Researcher: The starting design is an 86-residue minibinder against a Gamma-glutamylcyclotransferase AIG2-like domain-containing protein from Globicatella.

Target sequence: MSKIYLAYGSNMCVEQMAHRCPEAKLLEVTVLPGFRLAFTGAPNRSYATIQKDDTRQVPVLLWEISQSDEASLDRYEDYPNFYEKAEIELNGQVVMYYYMVEQYGLGLPSDEYYNIIAAAYDKFDFDKTILETALKESQNVIKS

Starting design: MLSEERRERLSRLALRVLRRYKRRHPDFDIDFLKSMTIEEFDEFIENLVLYANYNGMFDDDDVDDEEFDKNFRRFLKIMLRPYPPQ

Folding the sequences together gives this model.
Amino acid sequence: MSKIYLAYGSNMCVEQMAHRCPEAKLLEVTVLPGFRLAFTGAPNRSYATIQKDDTRQVPVLLWEISQSDEASLDRYEDYPNFYEKAEIELNGQVVMYYYMVEQYGLGLPSDEYYNIIAAAYDKFDFDKTILETALKESQNVIKS
Amino acid sequence: MLSEERRERLSRLALRVLRRYKRRHPDFDIDFLKSMTIEEFDEFIENLVLYANYNGMFDDDDVDDEEFDKNFRRFLKIMLRPYPPQ
């Protein structure tokens, strides 16, 4: 039984996703309204998550994934210990996404991790200000 | 890379946090620090000190032992991950 997985982070890299989820198929390039992108974690080792915010949106990919693909993703996300799962309706479809379970503070991603996401924004012609805002919000917290 | 002086200062602060946890959890093994490269060690202690300061973990009056342990385990969970997540 397949699911639709909503990706907003480094799994928007097609090559990485093909390695992690060999049966995945890219279904749609779209946006998730009502959420904001954030980098949370340790001050200098943070990762992407999404948080509810009715004023913003997050560019996303929708992947069709198999049960074995989902099992593989659960290992990479360390589900349910580091990321949890949620389901939401988007464009008439039920989609699943991972979100960080702990309320870590805003922090900086590594350059390597950030650049994987930035390359996906370039590839899919996403609004780069969304990604740049998430980074800036972390920079403002760490610098103060 | 941290300067030697800064590494020494941050190491002392990081050790205060680690020993507070170790005293109440004698089975906790800190030997994982010995296998780190200097770059990994510098990243770990810098993050731990900043995180501990942000979460009041240097002052017994700010957080009790239960809240301290929760914050410390949360910190380890992110720093000791084998793979980047999504």

How does it sit?

Modeller: All structures and outcomes here are computed predictions, with no binding measurements behind them. On binder helix 3, Glu43 forms a salt bridge with target Arg45, while Asn47, Leu50 and Tyr51 gather around the target loop from Ala42 to Asn44. On helix 4, Arg74 pairs with target Glu102, Ile78 lies among target aromatics, and Met79 meets target Arg45. The binder's tail runs from Arg81 to Gln86, which hydrogen-bonds to target Tyr5, Tyr8, Glu77 and Tyr113.

Researcher: What does the binder substitution P85V do in that tail?

Modeller: It is predicted to be neutral, so the starting design remains the incumbent. Like proline, valine rests against target Tyr47, Phe82 and Tyr83, and its backbone bonds to target Ser10. Either compact nonpolar residue seems to fit.

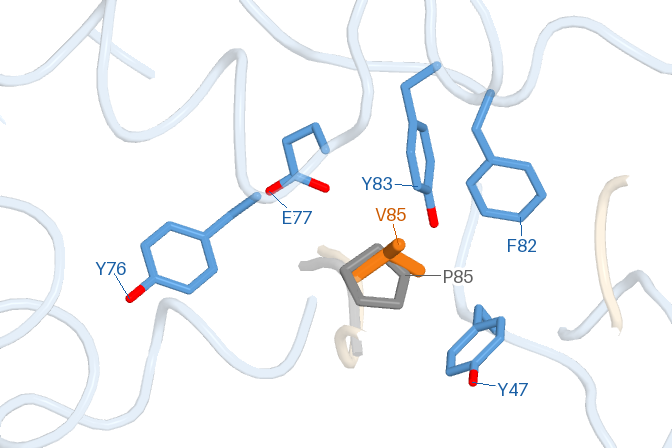
P85V beside target Tyr47, Phe82 and Tyr83, with the old side chain gray, the new one orange and target residues blue. The close-ups each come from a single predicted structure, whose polar contacts are dashed; some don't hold up in repeat predictions, and the text doesn't count them.

Researcher: And R81E, earlier in the tail?

Modeller: It ranks far worse and is dropped. Binder Arg81 forms a salt bridge with target Asp78, bonds to the backbone of target Tyr76 and touches target Phe82. Glutamate leaves the pose uncertain, plausibly because it brings negative charge toward target Glu77 and Asp78.

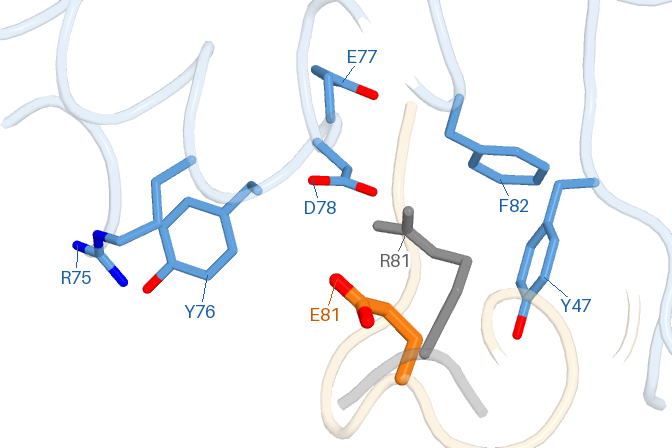
R81E with target Tyr76, Glu77, Asp78 and Phe82.

Researcher: How about L50F on helix 3?

Modeller: Predicted affinity is lower, so leucine stays. It lies against target Pro43, whereas the phenylalanine variant cannot be placed reliably. The ring may be too bulky there.

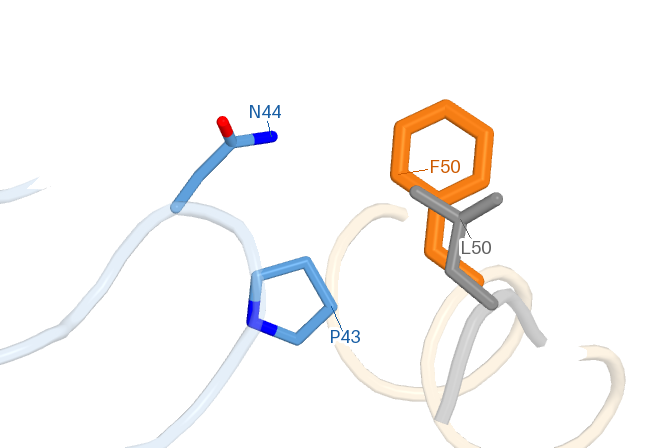
L50F with target Pro43 and Asn44.

Researcher: What comes of I78V on helix 4?

Modeller: It ranks better and becomes the incumbent. Valine keeps isoleucine's contacts with target Tyr47, Phe82 and Tyr104, and touches target Ala42 instead of Gly41. One carbon fewer may let the helix settle more comfortably against this aromatic patch.

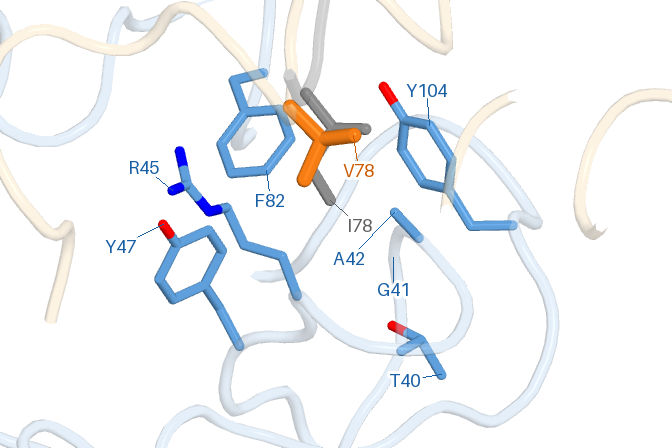
I78V with target Gly41, Ala42, Tyr47, Phe82 and Tyr104.

Researcher: With Val78 in place, what does R81F do?

Modeller: The rank is about the same, so it is not kept. Arginine's bond to the target Tyr76 backbone gives way to packing against target Tyr76, Glu77 and Asp78, plus a backbone bond to target Arg45. Binder Lys77 and Pro84 gain contacts while Gln86 loses some, so the changes may cancel.

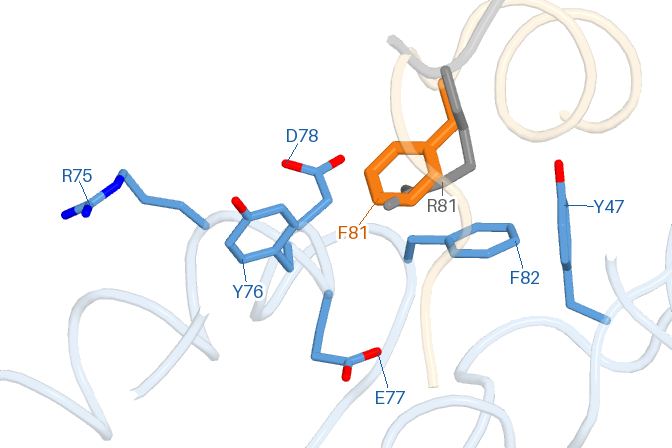
R81F with target Tyr76, Glu77, Asp78 and Phe82.

Researcher: What about M79F on helix 4?

Modeller: That is predicted to be strongly deleterious. Binder Met79 lies against target Arg45 and hydrogen-bonds to it through the backbone. No dependable pose emerges with phenylalanine, perhaps because a rigid ring cannot adapt as methionine does.

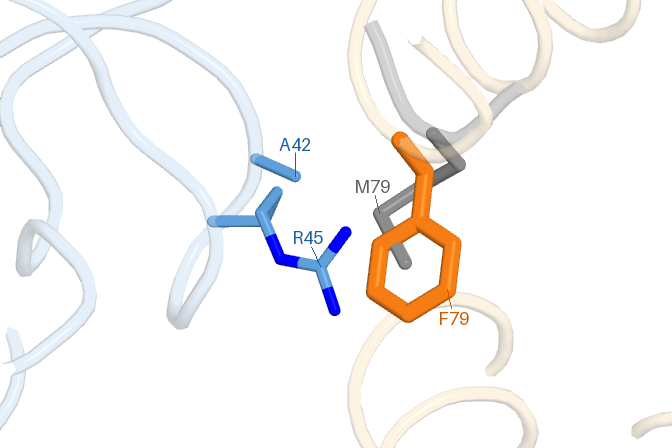
M79F with target Ala42 and Arg45.

Researcher: And M79W?

Modeller: It also ranks far worse, and methionine stays. The arrangement against target Arg45 again becomes uncertain. Both results suggest little room for an aromatic side chain here.

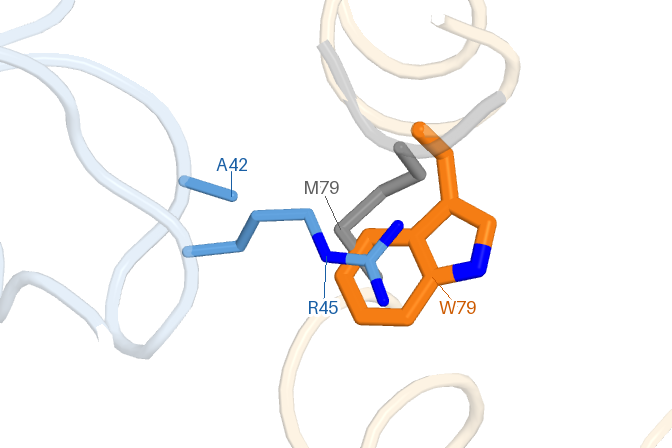
M79W with target Ala42 and Arg45.

Researcher: How does the combined trial Y54R/R74A/R81P fare?

Modeller: It is expected to be a weaker binder and is set aside. Binder residue 54 trades packing against target Pro43 and Ile142 for a bond to the target Leu106 backbone. Binder Ala74 still holds target Tyr104, but Pro81 only grazes target Arg45, giving up target Tyr76 and Phe82. That loss may matter, though no substitution can be blamed individually.

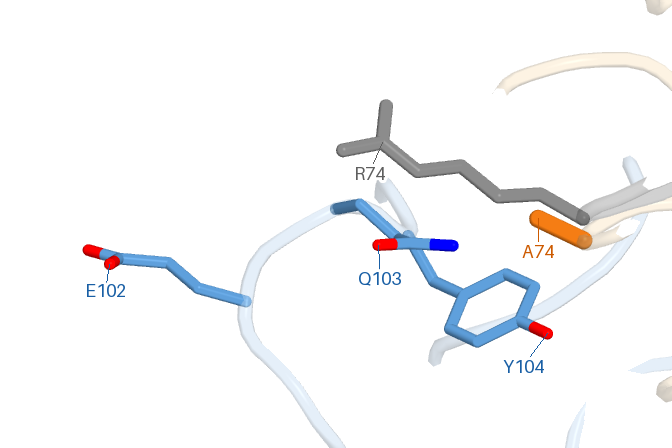
R74A with target Glu102, Gln103 and Tyr104.

Researcher: What does N47Q do on helix 3?

Modeller: Predicted affinity is much lower, so the incumbent stands. Binder Asn47 fits against target Ala42 and Asn44 and bonds to the latter's backbone. Glutamine yields no trustworthy pose. Its extra methylene probably carries the amide out of register.

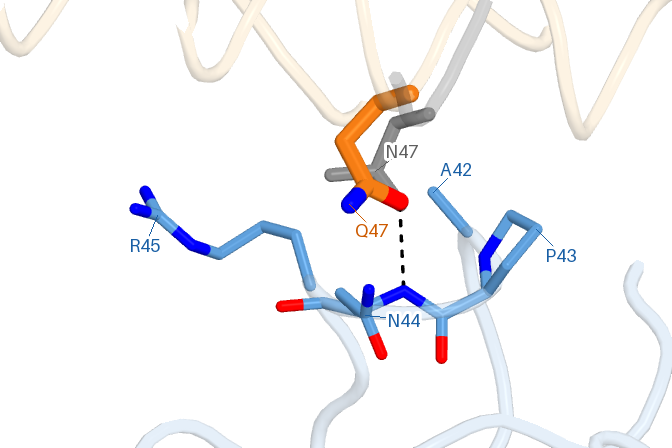
N47Q with target Ala42, Pro43, Asn44 and Arg45.

Researcher: And R74M on helix 4?

Modeller: It is predicted to be beneficial and joins I78V in the incumbent. In the Val78 design, binder Arg74 contacts target Tyr104 but lacks its original salt bridge. Methionine keeps the packing and backbone bond with Tyr104 and also lies against target Glu102. Binder Phe75, Val78 and Arg81 gain contacts with target Ala42, Gly41 and Tyr47, respectively. Packing seems to count for more than charge here.

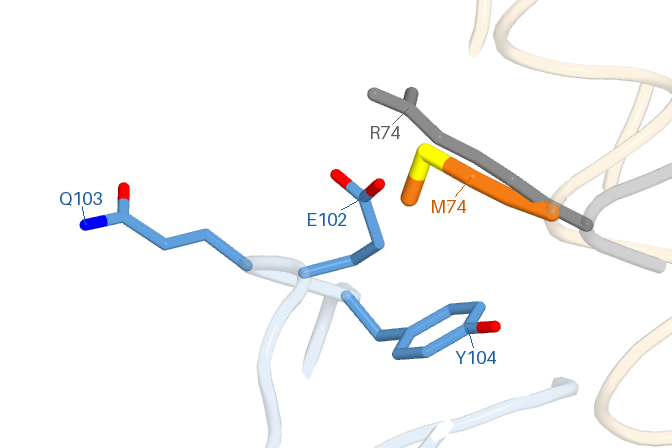
R74M with target Glu102, Gln103 and Tyr104.

Researcher: What does R81F do on this incumbent?

Modeller: This time it ranks far worse and is discarded. Arginine's contacts with target Tyr47, Tyr76 and Phe82 disappear, and phenylalanine makes only a backbone bond to target Arg45. The pose shifts, costing binder Glu43 its salt bridge and Asn47 its hydrogen bond. The same substitution is neutral alongside binder Arg74, so its effect appears to depend on context.

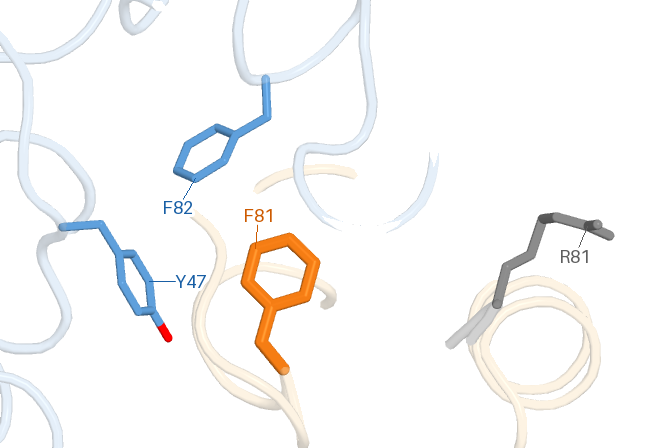
R81F with target Tyr47 and Phe82, the old binder laid onto the new pose.

Researcher: What about V63I, in a binder loop?

Modeller: It is predicted to be harmless, but is not adopted. Neither residue touches the target consistently. Binder Arg81 loses its contact with target Tyr47 at no evident cost.

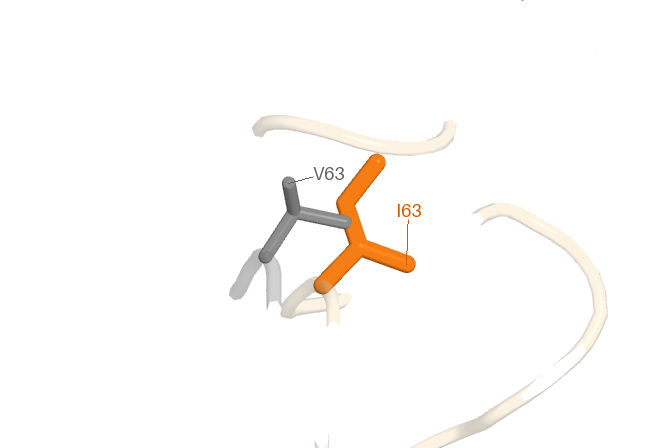
V63I, with no target residue close enough to draw.

Researcher: How does Y54R/R81F/Y83G turn out?

Modeller: Predicted affinity is higher, and all three enter the incumbent. Binder Arg54 bonds to the target Leu106 backbone in place of tyrosine's packing. Binder Phe81 loses arginine's bond to target Tyr76, but nestles against target Tyr47, Glu77, Asp78 and Phe82, with a backbone bond to Arg45. Where binder Tyr83 leans on target Tyr76, glycine merely brushes target Tyr47. Glycine may give the tail freedom to seat Phe81, though this trial alone cannot apportion credit.

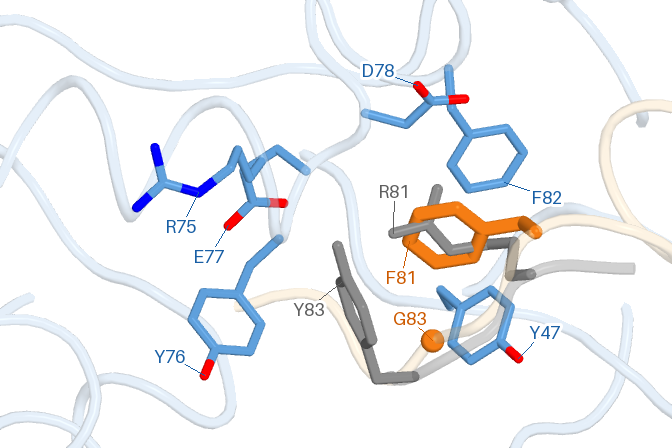
R81F/Y83G with target Tyr47, Tyr76, Glu77, Asp78 and Phe82.

Researcher: Back on helix 3, what does N47S do?

Modeller: It is predicted to be very harmful, so asparagine stays. Its fit against target Ala42 and Asn44 gives way to an unresolved pose. Serine may be too short to reach the target backbone, just as glutamine may be too long.

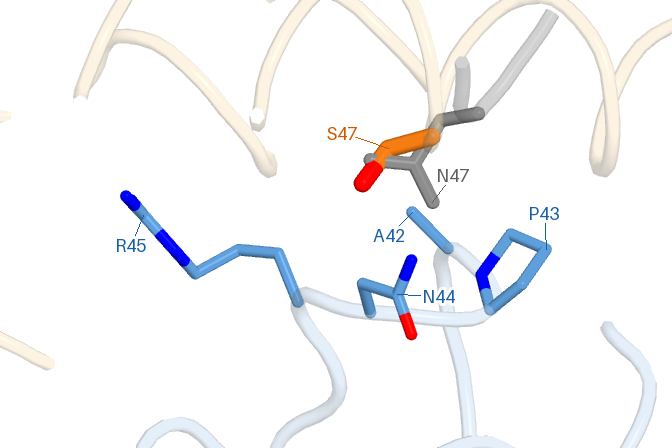
N47S with target Ala42, Pro43, Asn44 and Arg45.

Researcher: And the reversion R54Y?

Modeller: Predicted affinity is essentially unchanged, and the incumbent keeps Arg54. Tyrosine gives up the bond to target Leu106 and regains target Pro43 and Ile142, apparently an even trade. This variant differs only by Y83G from the poorly ranked one with Met74 and Phe81, which points to Gly83 as what makes Phe81 work in this setting.

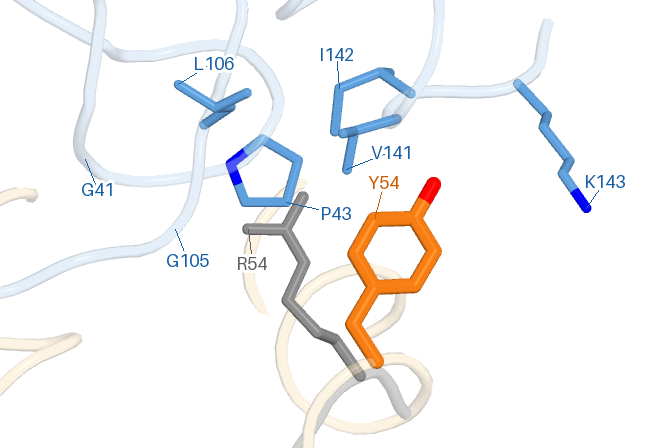
R54Y with target Pro43, Leu106 and Ile142.

Researcher: What happens with Y51H/M74A/F81P?

Modeller: It is expected to be a much weaker binder and is not kept. Binder His51 still touches target Pro43, and Ala74 retains target Tyr104 but loses Glu102. Binder Pro81 makes no lasting contact, while Lys77 and Val78 part from target Phe82 and Tyr47, respectively. Both trials containing Pro81 rank worse, but both also contain Ala74, so the cause is not isolated.

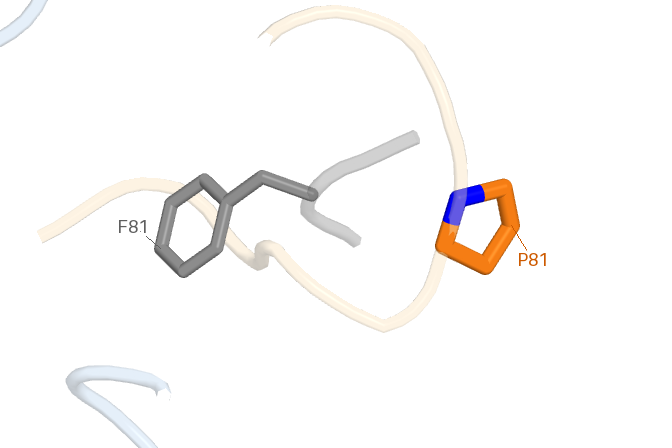
F81P, the old binder laid onto the new pose, with no target residue close enough to draw.

Researcher: Which design is best overall?

Modeller: The one carrying Y54R/R74M/I78V/R81F/Y83G. It ranks far better than the start, and its interface is predicted with confidence.

Final design: MLSEERRERLSRLALRVLRRYKRRHPDFDIDFLKSMTIEEFDEFIENLVLYANRNGMFDDDDVDDEEFDKNFRMFLKVMLFPGPPQ

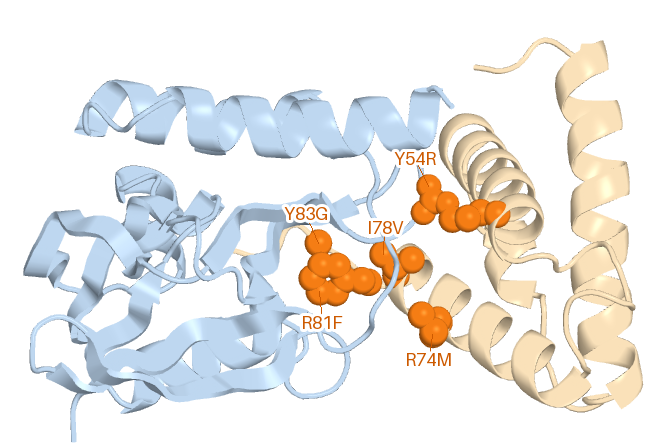
The whole final complex, with the target pale blue, the binder pale orange and side chains that differ from the start as orange spheres.

Researcher: What does this target want from a binder?

Modeller: On binder helix 3, the predictions favor asparagine at 47, bonded to the target Asn44 backbone, and leucine at 50 against target Pro43. Binder Glu43 pairs with target Arg45, though no trial tests it. On helix 4, they favor moderately sized nonpolar side chains: methionine at 74 beside target Tyr104, valine at 78 in the aromatic patch, and methionine at 79 along target Arg45.

In the tail, they favor phenylalanine at 81 together with glycine at 83, while arginine is safer at 81 if Tyr83 remains. Binder Pro84 and Gln86, also untested, supply hydrogen bonds at the tip. Position 85 accepts proline or valine, and 54 tyrosine or arginine. The predictions argue against glutamate at 81, aromatic rings at 50 or 79, a longer or shorter residue at 47, and combinations pairing Ala74 with Pro81.